Interviewer: The target is a DUF4346 domain-containing protein from Thermoplasmata.

Target sequence: MVDKEVPLIKAKKTPQKDVILDSNGFFVIELDKNKKEIRVEYYSNVYKENRIVTGILEKIFTGNKADSLCDTILKNVPNLLPSHYMYLGRELQKAQYSLEKNTKYVQGGC

Starting binder: SPSLWLKIFKYMFKQYKGKNKSVLKQALKDVSDYYKKNYKYMTEKQRKEFEELLKKIKEEIKKL

Here is the predicted structure of the unmutated complex.
Amino acid sequence: MVDKEVPLIKAKKTPQKDVILDSNGFFVIELDKNKKEIRVEYYSNVYKENRIVTGILEKIFTGNKADSLCDTILKNVPNLLPSHYMYLGRELQKAQYSLEKNTKYVQGGC
Amino acid sequence: SPSLWLKIFKYMFKQYKGKNKSVLKQALKDVSDYYKKNYKYMTEKQRKEFEELLKKIKEEIKKL
Repeated sequence: MVDKEVPLIKAKKTPQKDVILDSNGFFVIELDKNKKEIRVEYYSNVYKENRIVTGILEKIFTGNKADSLCDTILKNVPNLLPSHYMYLGRELQKAQYSLEKNTKYVQGGC
Repeated sequence: SPSLWLKIFKYMFKQYKGKNKSVLKQALKDVSDYYKKNYKYMTEKQRKEFEELLKKIKEEIKKL
């Protein structure tokens, strides 16, 4: 049943342009509509030849309220740039709105 | 949501307090702009918290 090389969603992910990037890592934000939660994954950057080649999943945060989820994330992921604070705020607000309205959330979109 | 943004702004201030006048000036602008735009959606408690945060940022900028 298991034993498939199903990649992905799990331990490693290549950062996308629209995610928060600092020298240490990036966020992936998704909705889990079955649990009615926002899922935020934090990945650490792995460098090869001075380029980020992948991210390794370090932490997972879940919750249905952006403000409490934000508090938990910011306690556990230090050293954000000011623009990254603003980015996180906007994305969590959008995700909560989409969760409440049962509409699609796409990180980095409008 | 004012409660979300208050947390964002408080964490940002906490990180840059005592460190970077330019960043704090930008933070002051961002918090002030948000407060003015969203004042009507705030509770009285939230309004007081935003005003207190604005005061703290201004005081910190003067010290640096």

Designer: All structures and binding outcomes here are computed predictions, with no affinity measurements behind them.

Interviewer: The first step is K7R/Q15M/Y16F, in the binder's first helix. How does it fare?

Designer: It is a poorer predicted binder than the start, which remains the reference. R7 forms a salt bridge with target D71, but M15 and F16 give up the hydrogen bonds to the target's L80 backbone, and M15 only grazes target Y85. Those losses may outweigh the new bridge.

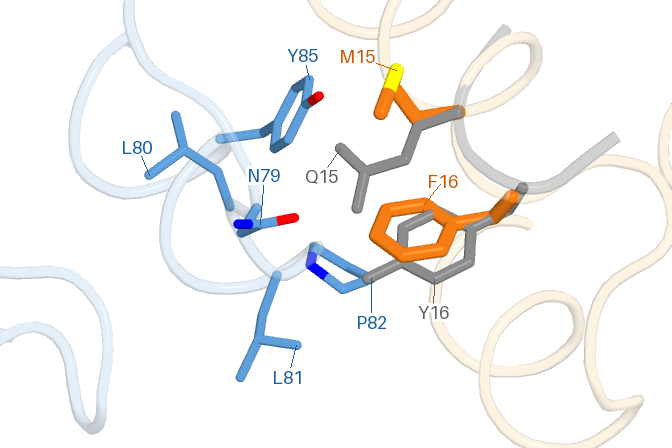
Y16F and Q15M near target L80, P82 and Y85, with old side chains gray, new ones orange and target residues blue. Throughout, dashed lines are the polar contacts of just the one model drawn; the description keeps to bonds found in a majority of the models.

Interviewer: What about W5Y/K7R/I8L, in the same helix?

Designer: It comes out far behind in the prediction. R7 pairs with target D67 and D71. However, Y5 trades tryptophan's hydrogen bond to target Q93 for backbone bonds at M86 and R90, and L8 touches L74 instead of G89. The original shapes may fit better around that glycine.

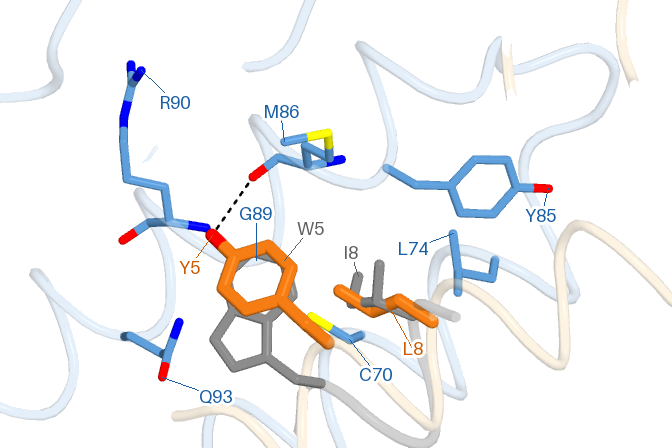
W5Y and I8L beside target C70, M86, G89 and Q93.

Interviewer: And K7R/V23Y?

Designer: This is predicted to improve binding and becomes the reference. Where lysine only rested against target D67 and D71, arginine's broad, charged tip bridges to them. In the second helix, Y23 keeps valine's contact with target P82 and also reaches L81. Either mutation could be responsible.

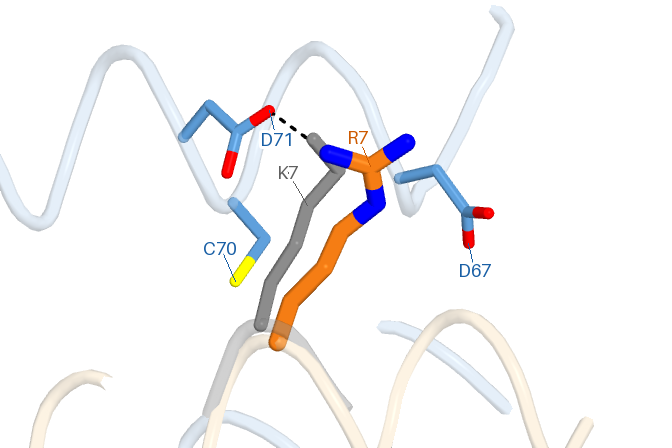
K7R with target D67, C70 and D71.

Interviewer: Next comes D30L/L54I/L64M.

Designer: It is superior by the score, so it is carried forward as the reference. Binder position 30, in the second helix, lies against target M86 before and after, and leucine probably suits that greasy neighbor better than a charged aspartate. Positions 54 and 64 make no lasting target contact, though they could contribute indirectly.

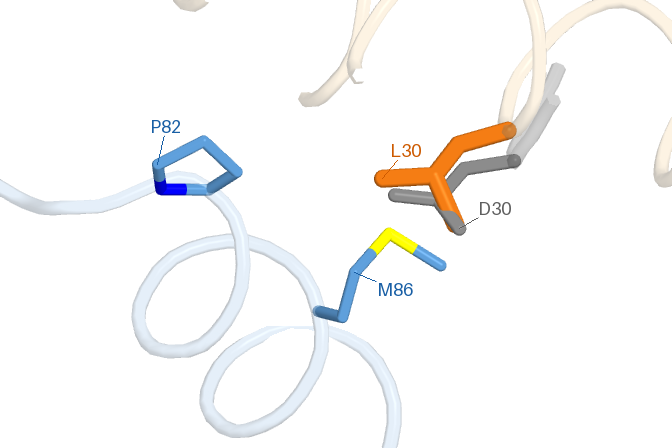
D30L near target P82 and M86.

Interviewer: What happens with R7K/M12A/Y16K?

Designer: It is computed to be highly unfavorable. K7 bridges to target D67 but not D71. A12 is too short to reach target P82 and Y85, and K16 leaves them too, swapping the L80 backbone bond for one to N79. Uncovering that hydrophobic patch is probably costly.

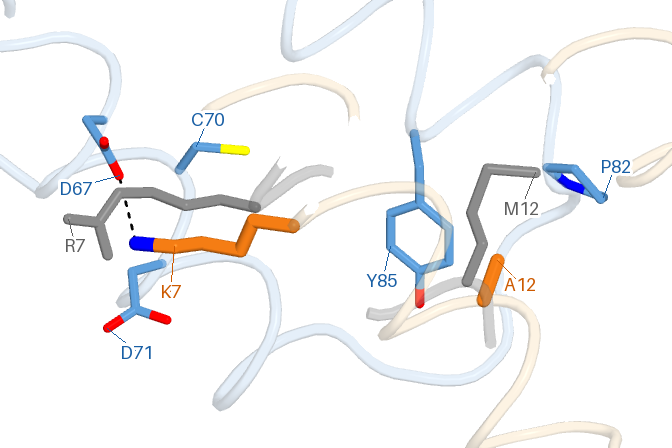
R7K and M12A with target D67, D71, P82 and Y85.

Interviewer: And R7K/Y23V?

Designer: Predicted binding is greatly impaired. The salt bridge to target D71 and the contact with L81 disappear, and binder Y16 comes off target P82 and Y85. This reversal supports the R7 and Y23 pair without separating their roles.

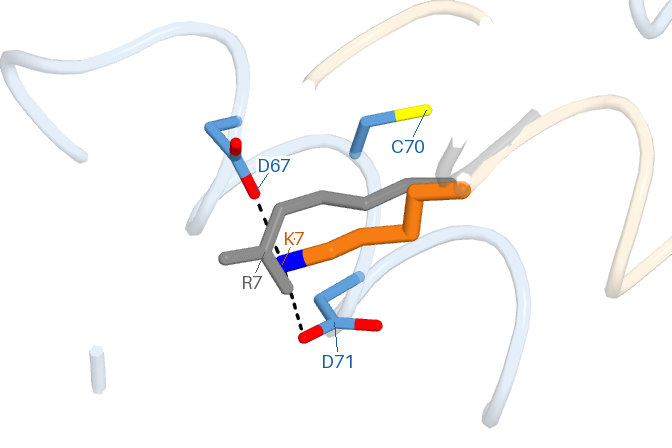
R7K beside target D67, C70 and D71.

Interviewer: How does S3V/L4R/F9M do, early in the first helix?

Designer: It is far inferior by the score. V3 cannot keep serine's hydrogen bond to target D67. R4 forms a salt bridge there but abandons leucine's packing on A66 and C70, while M9 still touches M86. A charge seems a poor substitute for that nonpolar fit.

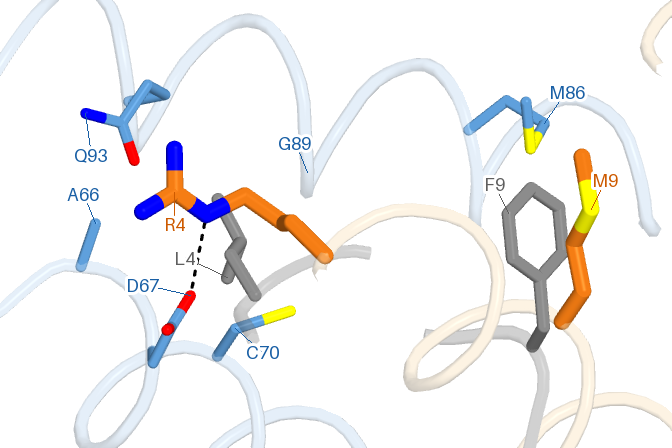
L4R and F9M with target A66, D67, C70 and M86.

Interviewer: What of L4H/M12V/Y16I?

Designer: It falls far behind in the prediction, and the binder cannot be placed reliably. The replaced residues covered target A66, C70, P82 and Y85, so disturbing both ends of the helix may be too much. There are no trustworthy new contacts to interpret.

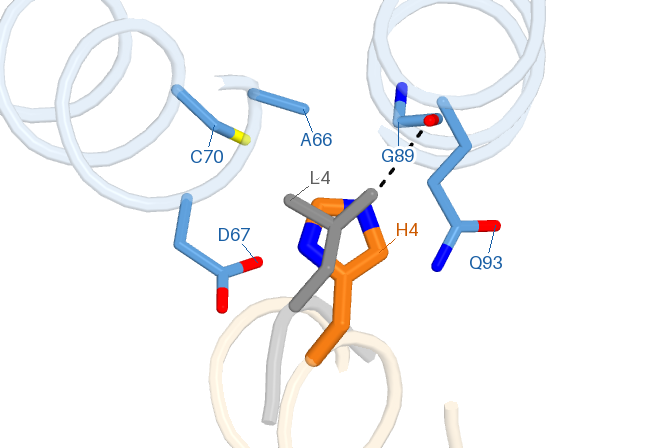
L4H near target A66, C70 and Q93.

Interviewer: Then L4Q/F9Y/L30F?

Designer: That is a much poorer predicted binder. Q4 hydrogen-bonds to target Q93 but leaves A66 and C70, and binder S1 and W5 lose their own bonds to Q93. Y9 and F30 keep contact with target M86, so I suspect the polar residue at position 4.

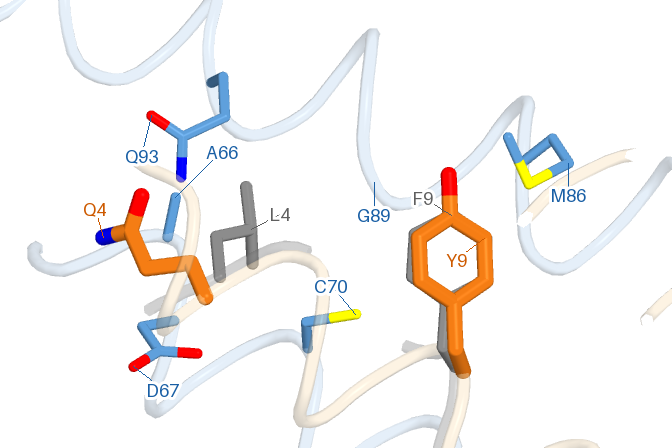
L4Q and F9Y with target A66, C70, M86 and Q93.

Interviewer: What does S1Y/L4V do?

Designer: It is computed to be unfavorable. At the binder's tip, Y1 adds packing on target Q93 and Q96 and a hydrogen bond to E100. The shorter V4 keeps A66 and D67 but misses C70 and Q93, suggesting that reach matters as well as hydrophobicity.

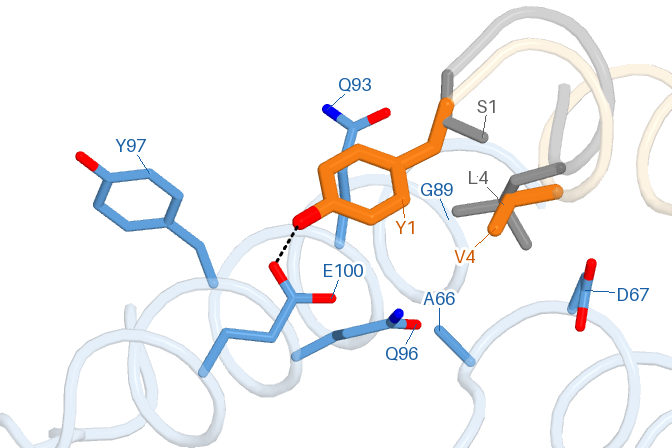
L4V and S1Y near target A66, Q93, Q96 and E100.

Interviewer: And W5E/R7H/Y11N, all in the first helix?

Designer: Together they are predicted to impair binding severely. E5 gains a salt bridge to target R90 but loses tryptophan's broad cover of M86 and G89. H7 makes no salt bridges, and N11 bonds to target D71 while leaving L74 and K75. The new polar contacts apparently cannot replace all that.

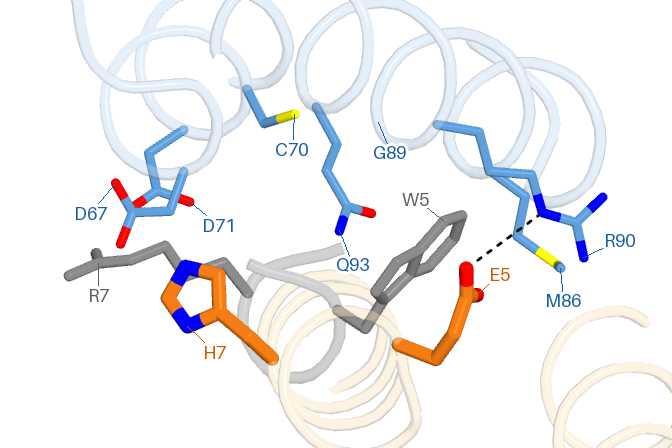
W5E and R7H with target D67, D71, M86 and R90.

Interviewer: How about Q15F/L30F?

Designer: It is about level by the score, and the reference stays. F15 loses glutamine's hydrogen bonds to target Y85 and the L80 backbone, and only brushes L74 and Y85. F30 adds target P82 to its M86 contact. Either those bonds matter little or the extra packing compensates.

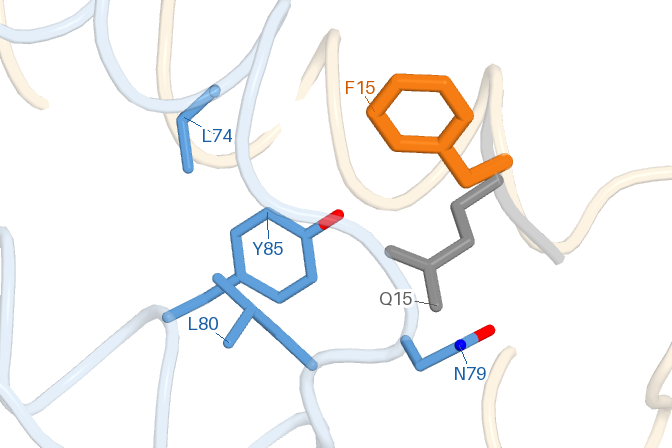
Q15F near target L74, L80 and Y85.

Interviewer: Next is R7N/I8K/M12Y.

Designer: It is a far poorer predicted binder, and it sits differently on the target. N7 loses hold of target D67 and D71. K8 bridges to D67 but leaves isoleucine's place against C70 and G89. Y12 spreads onto target L74 and L81, though the shift makes individual effects hard to judge.

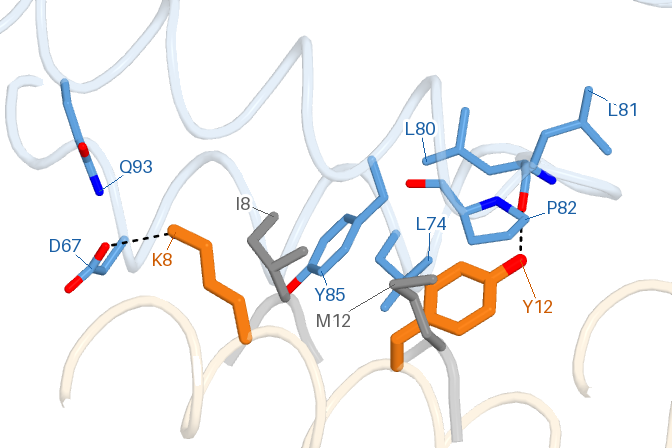
I8K and M12Y with target D67, L74, P82 and Y85.

Interviewer: What about S3M/R7D/F9Y?

Designer: This is computed to be strongly unfavorable. D7 replaces the salt bridges with a negative charge near target D71, where repulsion is likely. M3 loses the hydrogen bond to target D67, and Y9 hardly reaches M86.

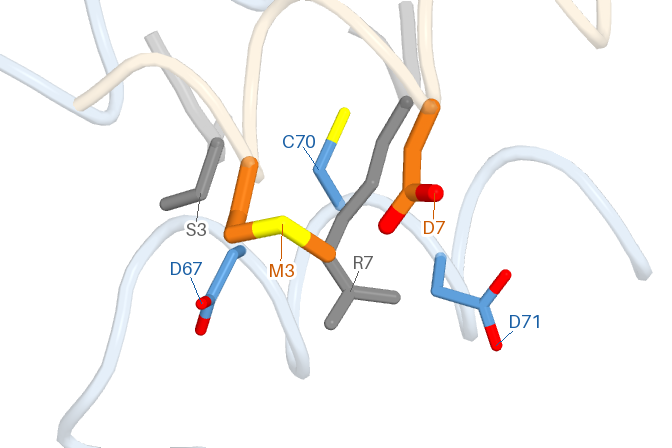
R7D and S3M beside target D67 and D71.

Interviewer: And S1L/W5Y/Y23I?

Designer: It comes out a long way behind in the prediction. L1 keeps its backbone bond to target Q93, but Y5 again loses tryptophan's bond there, and I23 touches P82 without L81. Both losses echo earlier steps, hinting that the larger rings fit better.

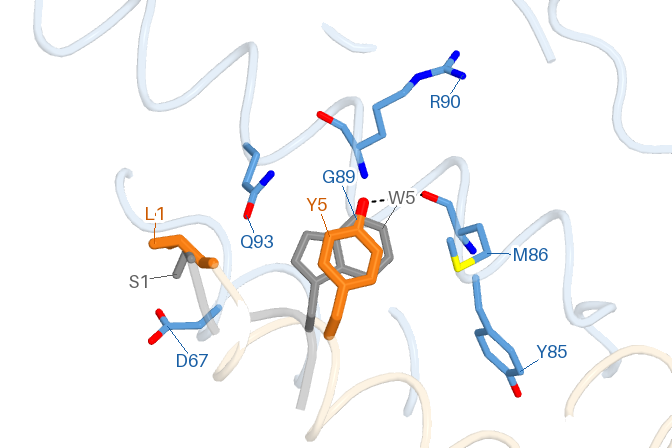
W5Y and S1L near target M86, R90 and Q93.

Interviewer: What is the outcome of S1L/R7V/M12P?

Designer: It is inferior by the score. L1 retains the backbone bond to target Q93, V7 trades the salt bridges for packing on C70 and D71, and P12 keeps Y85 but loses P82. Proline also tends to strain a helix. The contacts do not explain why the drop is smaller than with R7K/Y23V.

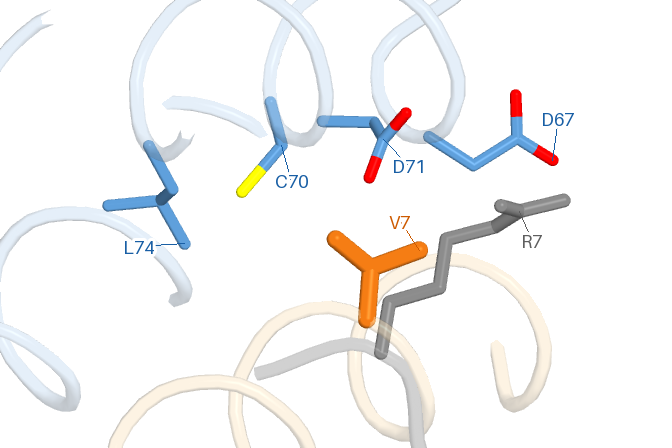
R7V with target D67, C70, D71 and L74.

Interviewer: Which design is best overall?

Designer: The one carrying K7R/V23Y/D30L/L54I/L64M. It is a far better predicted binder than the start, with a confidently modelled interface.

Final binder: SPSLWLRIFKYMFKQYKGKNKSYLKQALKLVSDYYKKNYKYMTEKQRKEFEELIKKIKEEIKKM

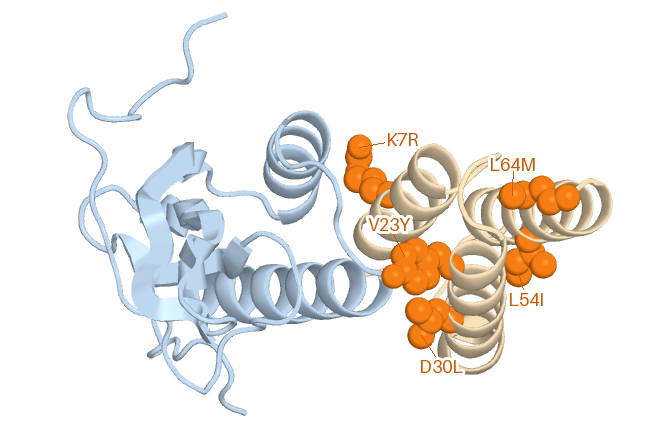
The final complex, with the target pale blue, the binder pale orange and side chains that differ from the start as orange spheres.

Interviewer: What does this target want from a binder?

Designer: Mutations came in groups, so each preference is an inference. The predictions favor a first helix with leucine at 4 against target A66 and C70, tryptophan at 5 across M86, G89 and R90, and isoleucine at 8 against C70 and Y85. Arginine at 7 suits the acidic D67 and D71, with serine at 3 also bonding to D67.

Further along, they favor Y11 against target L74 and K75, and M12 and Y16 over P82 and Y85, with Y16 bonding to the L80 backbone. The second helix does best with tyrosine at 23 by target L81 and P82, and a hydrophobic residue at 30 by M86. Position 15 may be more tolerant.

The predictions argue against an acid at 7, polar or charged residues at 4 and 8, and smaller side chains at 4, 5, 12 and 23. A new hydrogen bond or salt bridge is generally not expected to repay lost hydrophobic packing.